A minibinder for a Gemmatimonas TetR/AcrR regulator, swap by swap

The starting design is a 78-residue minibinder that lies across a mostly helical surface of its target, a TetR/AcrR family transcriptional regulator from Gemmatimonas. Every structure and effect described here comes from computer prediction, not measurement.

Target: MSRPRLVSDHDVFTAFDAAIAEHGPNGVTLGLVAQRLGVTAPALIRRFGSKQGLFAAFMQQQLAAQPDMLRALVDAQADPMQALLALSGHSRPYSVKRTAYLRHLASFFLQLADDPTLVPVIAKWFEGERRWITERLTEALAASALRPETPVADLARTLQAALHGARLQWATGGKGTESTWSRREMDAVLAPWRKHASQRTP

Starting design: MEEDEARERRKKKLRRSLIRILSRYSGFDVRDLENLSLEELIRLYAKSFFFPFFFNGGPDYYAEDLGLDVDFDFDFDE

Co-folded model of the target and the binder:
């Protein structure tokens, strides 16, 4: 017997995201995702194997999109330094409901390390992000926005750690917006290496 | 003048990128996406790719730097 309804992977991932928002990452089940989609839980089990298999498929899709997502960020920004700061997000506060959802996602990532199928995907995501940061720092150095002695590789690692550390601190009960927390730390890490604007003249 | 022209070029690049991302990874029809404003594309992108926020920030940062007014306070079931 065929399924009562055929749904795309994108539809499933959207429903999974919404179910996480409502129930938290520990409370979400394939049954709850299936209910949102109007399909049966056995249909999702045949397709993804388990909640962990669904999440692995979701993370693989996000990883595949990362280069295009990071390119879009560059396309939107005036220069490489602005592109780096754009990783910190927007200054406008989110609603209470949306903030709670983001905190659920932040807390869930530490649990993902217990799943060996997700560890390489997460590692590739961080590696791709760090490579992108290195490229932006290299461009900023070439444009004389950074001091010539800037240790690009070390700075990229430190900047990435500061960004995600700030997000974690915010997610675990920080007041204000995620971007206030992450932008402050990114600015602090970059400040010793920036050139003053008056020092750019050729 | 030059700053306004440069900002418009960045908006066009971003528009093309968002349409490509949404059509390639989220299954939207390109012709439907081409009918949306840049603000509407940014909102749709934020709804479609908002997870994981740890990796690439929130997509709302496009709007501020380009001078767009986009409301990112939406429900997932709407």
């Amino acid at each position: 017997m065929s399924r009562p309804r055929l749904v795309s992977d994108h539809d499933v991932f959207t429903a999974f995201d919404a179910a996480i928002a409502e129930h938290g990452p520990n409370g979400v089940t394939l049954g709850l995702v299936a209910q949102r989609l109007g399909v049966t839980a056995p249909a999702l089990i045949r397709r993804f194997g388990s909640k962990q298999g669904l999440f692995a498929a979701f993370m693989q899709q996000q990883l595949a999109a990362q280069p295009d997502m990071l390119r879009a960020l560059v396309d939107a920004q005036a220069d490489p330094m602005q592109a780096l700061l754009a990783l910190s997000g927007h200054s406008r506060p989110y609603s209470v409901k949306r903030t709670a959802y983001l905190r659920h996602l932040a807390s869930f990532f530490l649990q993902l390390a217990d799943d060996p199928t997700l560890v390489p995907v997460i590692a590739k995501w961080f590696e791709g992000e760090r490579r992108w940061i290195t490229e932006r720092l290299t461009e900023a150095l070439a444009a004389s926005a950074l001091r010539p002695e800037t240790p690009v590789a070390d700075l990229a690692r430190t900047l990435q750690a500061a960004l995600h550390g700030a997000r974690l601190q915010w997610a675990t009960g920080g007041k204000g917006t995620e971007s206030t927390w992450s932008r402050r730390e990114m600015d602090a890490v970059l400040a010793p290496w920036r050139k003053h604007a008056s020092q750019r003249t050729p | 003048m030059e700053e306004d022209e440069a900002r418009e070029r960045r908006k066009k690049k971003l528009r093309r990128s968002l349409i490509r991302i949404l059509s390639r990874y989220s299954g939207f029809d390109v012709r439907d996406l081409e009918n949306l404003s840049l603000e509407e594309l940014i909102r749709l992108y934020a709804k479609s790719f908002f997870f994981p926020f740890f990796f690439n920030g929130g997509p709302d940062y496009y709007a501020e730097d380009l001078g767009l007014d986009v409301d990112f306070d939406f429900d997932f079931d709407e």

The binder's first helix runs along target Ala64, Asp68, Ala72 and Asp75. Its fourth helix, rich in phenylalanine, settles among hydrophobic target residues including Leu105, Phe109 and Trp125. The fifth helix sits by target Ala86 and His90, and an acidic tail reaches toward target Lys97 and Arg36.

The first step combines Arg10Gly, Phe55Tyr and Tyr61Phe in the binder, and predicted affinity falls. Gly10 gives up arginine's hydrogen bond to the backbone of target Ala76. Tyr55 leaves target Phe109 and Trp125 for Met69, while Phe61 stays on target Ala86 and trades Gly89 for Leu85 and Arg183. The lost bond and aromatic packing are both plausible costs, and the swaps are dropped.

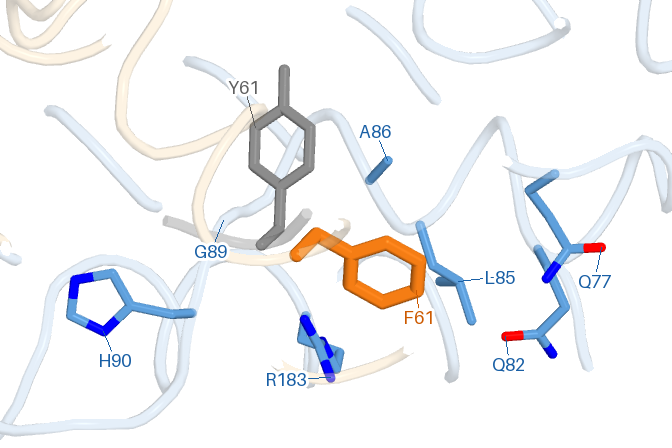
Tyr61Phe near target Leu85, Ala86, Gly89 and Arg183, with the old side chain gray, the new one orange and target residues blue. Dashes in these pictures mark polar contacts in a single prediction; the text follows the consensus of the predictions, so the two can differ.

Asn56Pro, in the loop after the fourth helix, is predicted to be neutral. Asparagine rests against target Leu70 and Trp125, whereas proline finds no lasting partner. This suggests that the polar asparagine gains little from those hydrophobic neighbors. The starting design stays.

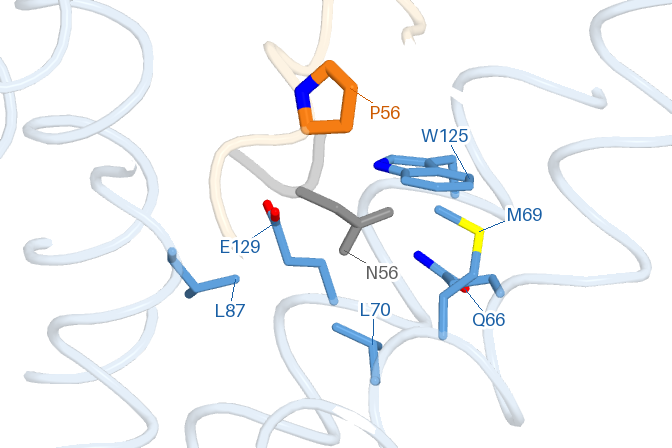
Asn56Pro, shown with target Met69, Leu70 and Trp125.

Ser48Leu with Phe55Met leaves predicted binding about the same and is not kept. Leu48, on the third helix, only grazes the target, as serine does. Met55 holds on to target Trp125 but loses Phe109, so a flexible hydrophobic chain seems able to stand in for the ring, at least in this pairing.

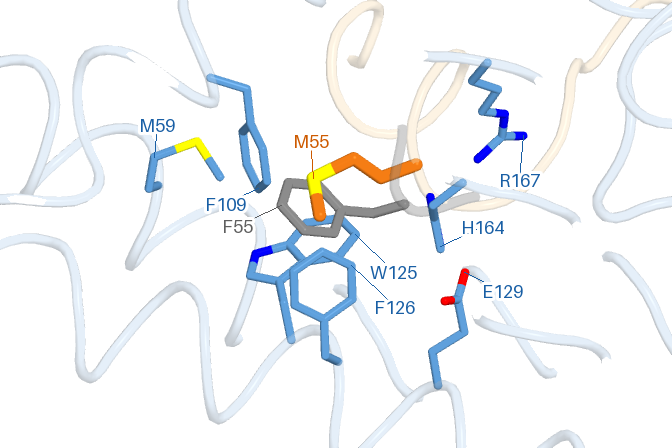
Phe55Met beside target Phe109 and Trp125.

With Ser17Ile and Phe55Leu, predicted binding is weaker, and the pair is set aside. Ile17 still touches target Ala72 but has no hydroxyl to hydrogen bond with Asp75, and binder Arg10 and Leu14 lose contacts with target Ala76. Leu55, like methionine, keeps target Trp125 and loses Phe109. That resemblance casts suspicion on position 17, though neither swap is tested alone.

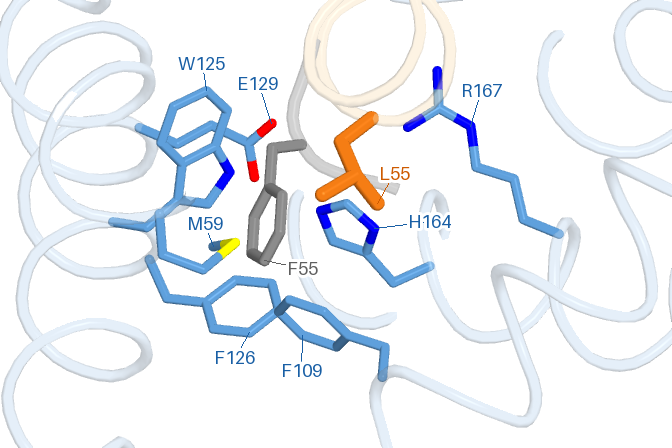
Phe55Leu, with target Phe109, Trp125 and Arg167 around it.

Lys13Gln, Phe55Trp and Phe76Glu together are predicted to be tolerated, with no gain to carry forward. Gln13 keeps the contact with target Asp75, and the larger Trp55 spans target Gln62, Met69 and Trp125. In the tail, Glu76 lets go of target Ala18, Ala21 and Tyr101, and binder Asp77 loses its salt bridge to target Arg36. The tail's grip may therefore matter little.

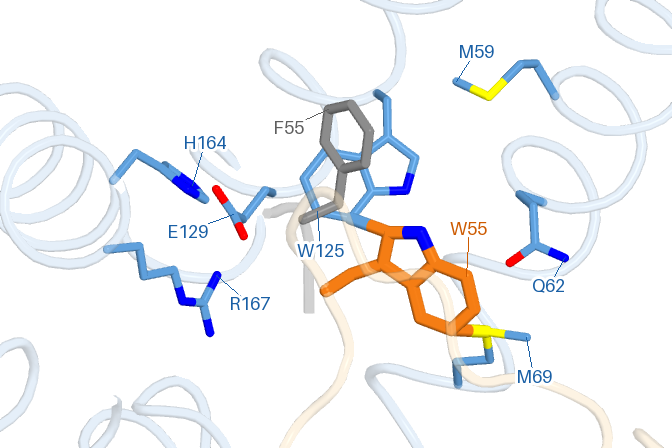
Phe55Trp among target Gln62, Met69 and Trp125.

The next step brings Ser17Thr, Tyr25Phe and Asp60Glu, and predicted affinity rises. Thr17 preserves the hydrogen bond to target Asp75 and, with its extra methyl group, also touches Arg71. Phe25 sheds tyrosine's hydrogen bonds to target Ala64 and Asp68 but lies against Gln61, Ala64 and Ala65. Binder Arg20 now forms a salt bridge with that aspartate. Glu60 stays on target His90 and loses a bond to Tyr94. A better-seated first helix is a reasonable explanation, although the credit cannot be divided. This becomes the best design so far.

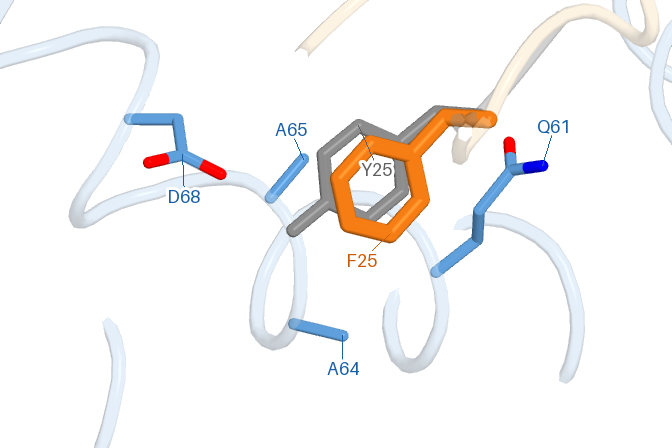
Tyr25Phe alongside target Gln61, Ala64, Ala65 and Asp68.

Leu14Phe, on the first helix, is predicted to be deleterious. The ring keeps leucine's contacts with target Ala72 and Ala76 and adds Asp75, so the contacts alone do not explain the result. It may be too bulky for the space between the helices. Leucine stays.

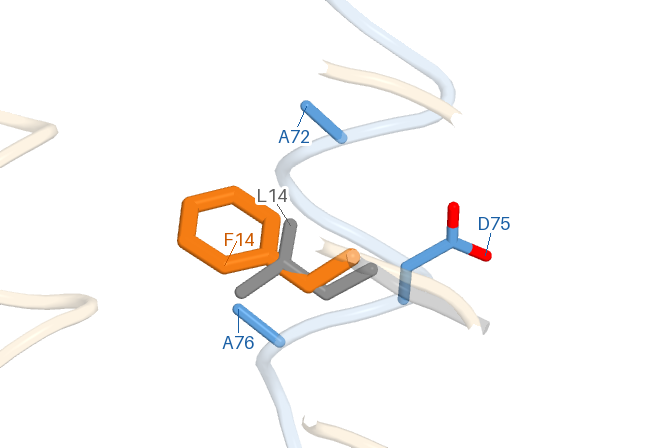
Leu14Phe facing target Ala72, Asp75 and Ala76.

Asp65Ser, on the fifth helix, is predicted to be beneficial. Serine retains the hydrogen bond to target Gln77 and adds one to the backbone of Ala76. Its hydroxyl can donate a hydrogen bond, which a charged aspartate cannot, and that probably suits the end of this target helix. Elsewhere, binder Phe50 gains contacts with target Asp17 and Ala21, and binder Glu60 bonds to target Tyr94. Ser65 is carried forward.

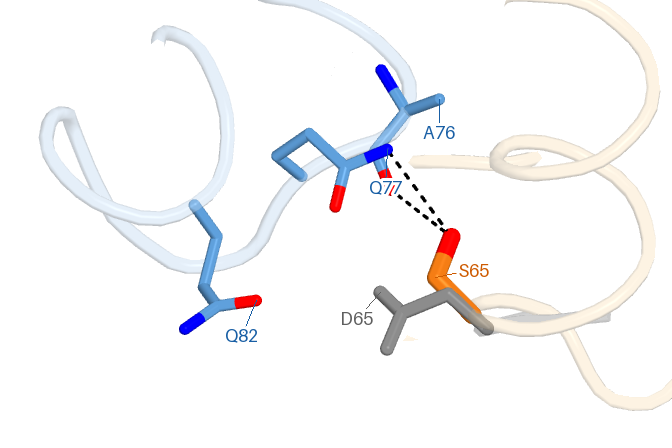
Asp65Ser next to target Ala76 and Gln77.

Predicted affinity falls with Phe53Pro, in the fourth helix. The ring's contacts with target Phe109 and His164 give way to contacts with Leu105 and Ala106 and a backbone bond to Arg167. Binder Phe50 also loses its newly gained contacts, which hints that proline's constrained backbone disturbs the whole segment. Phe53 is retained.

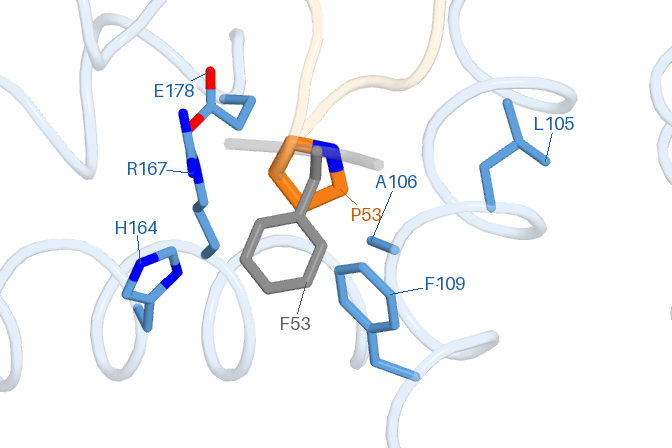
Phe53Pro amid target Leu105, Ala106, Phe109, His164 and Arg167.

Phe50Leu, Ser65Tyr and Leu66Asn together weaken predicted binding and are discarded. Leu50 still reaches target Asp17 and Ala18, but no longer Ala21 or Tyr101. Tyr65 keeps the bond to target Gln77 while losing the one to the Ala76 backbone. Asn66 replaces a leucine that only brushes the target. Any of the three could contribute.

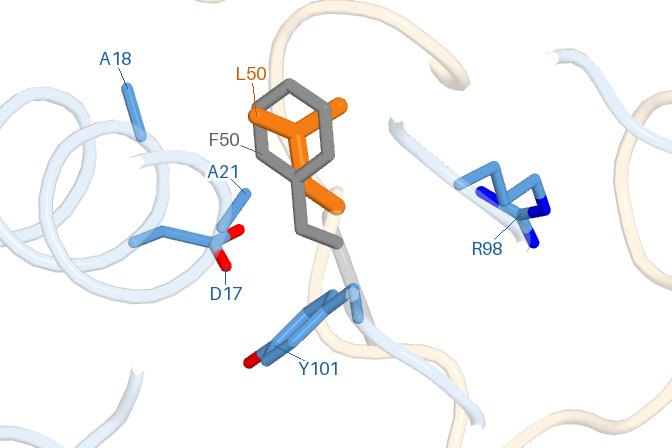
Phe50Leu with target Asp17, Ala18, Ala21 and Tyr101.

Ile21Met, back on the first helix, is predicted to be damaging. Both side chains lie against target Asp68 and Met69, so the contacts at this position give no explanation. However, binder Tyr45 loses target Met69, and binder Phe50 loosens at target Asp17 and Ala21. The branched isoleucine may help hold the surrounding structure in place, and it stays.

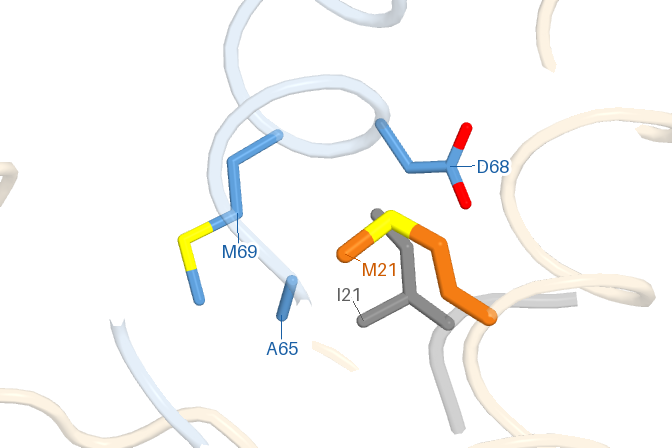
Ile21Met against target Ala65, Asp68 and Met69.

With Asn56Met and Phe76Gln, predicted binding is stronger. Asn56 by now hardly meets the target, whereas methionine reaches target Met69, Leu70 and Trp125, a hydrophobic patch well matched to a long nonpolar chain. The backbones of binder Phe53 and Phe54 also gain hydrogen bonds to target His90. Gln76 releases target Ala21, Glu22, Arg98 and Tyr101, and binder Asp77 moves away from the like charge of target Glu22. Both filling the patch and freeing the tail could help, and the pair joins the best design so far.

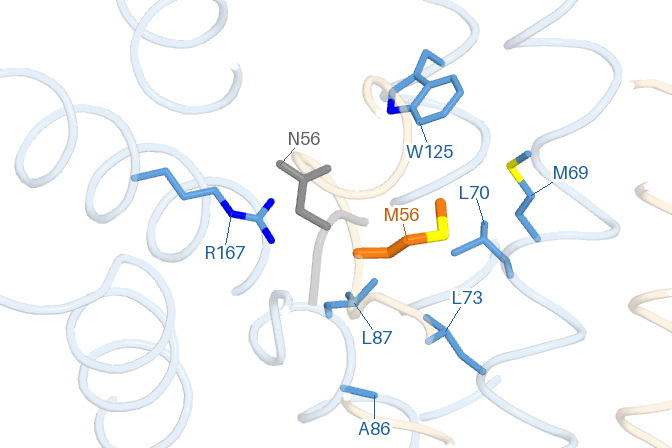
Asn56Met near target Met69, Leu70 and Trp125, with the old binder laid onto the new pose.

Phe55Tyr paired with Tyr61Asn lowers predicted affinity and is not kept. Tyr55 again leaves target Phe109 and Trp125 for Met69, perhaps because its hydroxyl fits poorly where phenylalanine sits. The shorter Asn61 touches target Ala86 but loses the hydrogen bond to Arg183, and the binder shifts position. Both steps with Tyr55 also change position 61, so the blame remains uncertain.

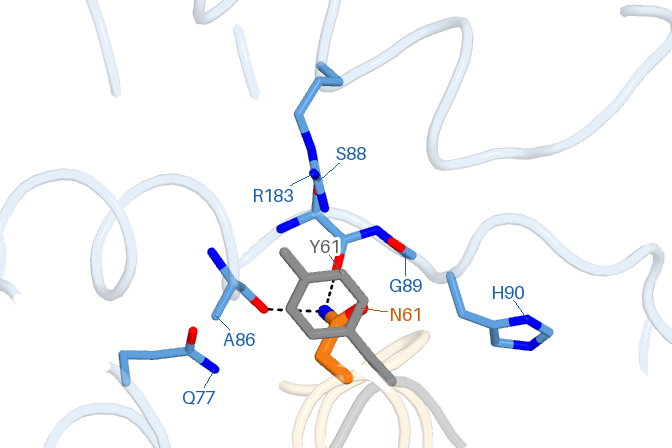
Tyr61Asn, shown with target Ala86, His90 and Arg183.

The combination of Arg20Met, Phe25Tyr and Phe54Asn is predicted to be deleterious. Uncharged Met20 cannot keep the salt bridge to target Asp68, which bonds to the restored Tyr25 instead. The small, polar Asn54 turns to target Tyr101, abandoning the packing on Leu102, Leu105 and Ala106 and the backbone bonds to His90 and Arg167. The binder settles differently, plausibly because two anchors go at once. None of these swaps is kept.

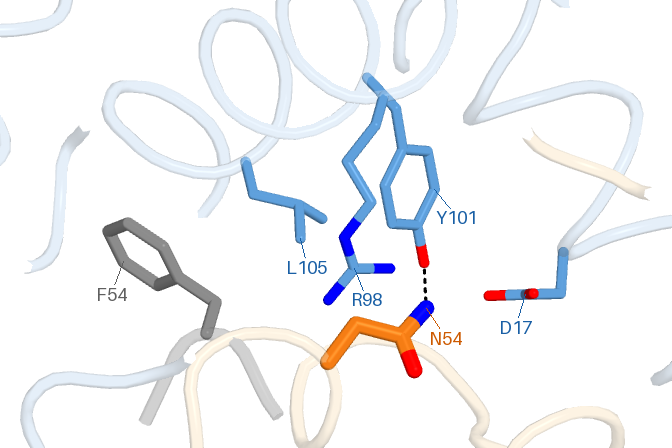
Phe54Asn near target Tyr101 and Leu105, with the old binder overlaid on the new pose.

Ser48Lys and Glu78Val give weaker predicted binding and are dropped too. Both positions lie at the fringe: Lys48 now leans on target Thr14, and Val78, at the tail's tip, skims target Arg36 and Lys97. These contacts offer no clear cause. The cost may be indirect, since binder Phe53 and Phe54 lose their backbone bonds to target His90.

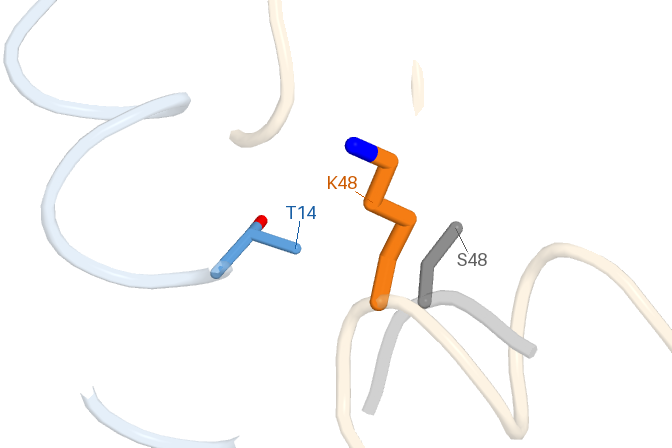
Ser48Lys beside target Thr14.

Leu66Lys, on the fifth helix, makes predicted affinity fall sharply. Leucine only grazes target Ala76 and lysine makes no stable contact, yet the binder moves, losing contacts with target His10, Asp17 and Ala21. Leu66 probably supports the binder's own fold, a job poorly suited to a charged side chain. It stays in place.

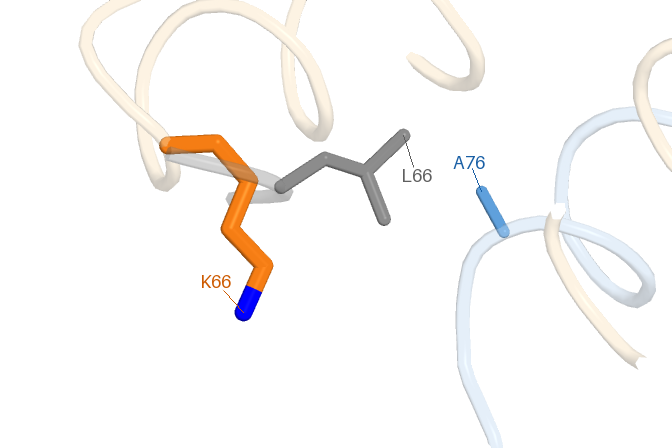
Leu66Lys near target Ala76.

Ala46Asp, Phe49Leu and Glu60Val are together predicted to be damaging. Position 46, on the third helix, has no steady target contact before or after, though a new charge could unsettle the binder itself. Leu49 barely reaches target Met69, on which phenylalanine rests. Val60 touches target His90 but loses the hydrogen bond to Ser91. The binder again shifts, and the swaps are left behind.

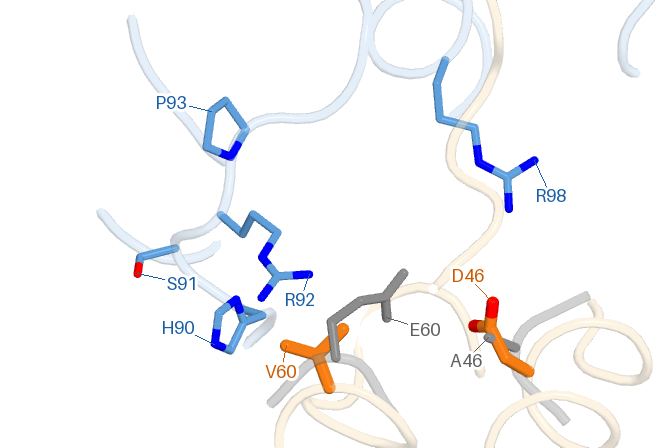
Glu60Val and Ala46Asp, with target His90, Ser91 and Arg92.

The best design overall carries Ser17Thr, Tyr25Phe, Asn56Met, Asp60Glu, Asp65Ser and Phe76Gln. Its predicted binding is far stronger than the starting design's, and its interface is modelled with confidence.

Final design: MEEDEARERRKKKLRRTLIRILSRFSGFDVRDLENLSLEELIRLYAKSFFFPFFFMGGPEYYAESLGLDVDFDFDQDE

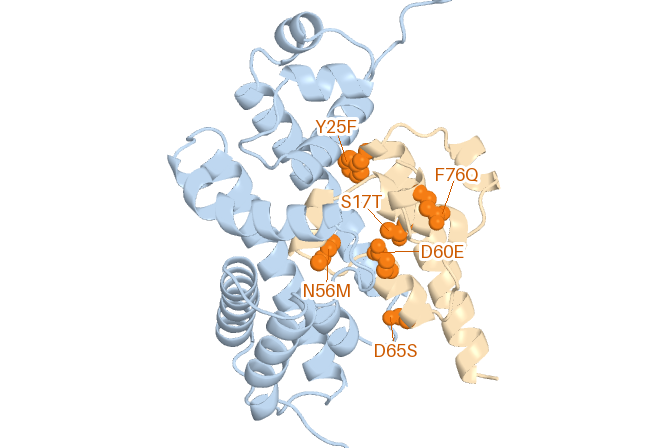
The whole final complex, with the target pale blue, the binder pale orange and side chains that differ from the start as orange spheres.

For this target, the predictions favor a hydrophobic center. Binder Phe50, Phe51 and Phe54 cover target residues including Ala21, Phe58 and Leu105, while the backbone of this segment bonds to target Asp17, His90 and Arg167. Position 55 seems to need a nonpolar side chain that stays on target Trp125: phenylalanine serves, and methionine and tryptophan are tolerated in the combinations tried. Next door, Met56 fills the patch at target Met69 and Leu70.

Around that center, they favor binder Leu14, Ile21 and Phe25 for packing along the first helix, a small hydroxyl at 17 for target Asp75, and a positive charge at 20 for target Asp68. On the fifth helix, Glu60 and Tyr61 bond to target Ser91 and Arg183. Serine at 65, facing target Ala76 and Gln77, is the only predicted gain traced to a single swap. The tail's ring at 76 appears dispensable.

The predictions argue against a ring at binder position 14, methionine at 21, proline at 53 and especially lysine at 66, a position that hardly touches the target. Less certainly, because these came with other swaps, they also disfavor tyrosine at 55 and shrinking the aromatic side chains at 49, 50, 54 or 61.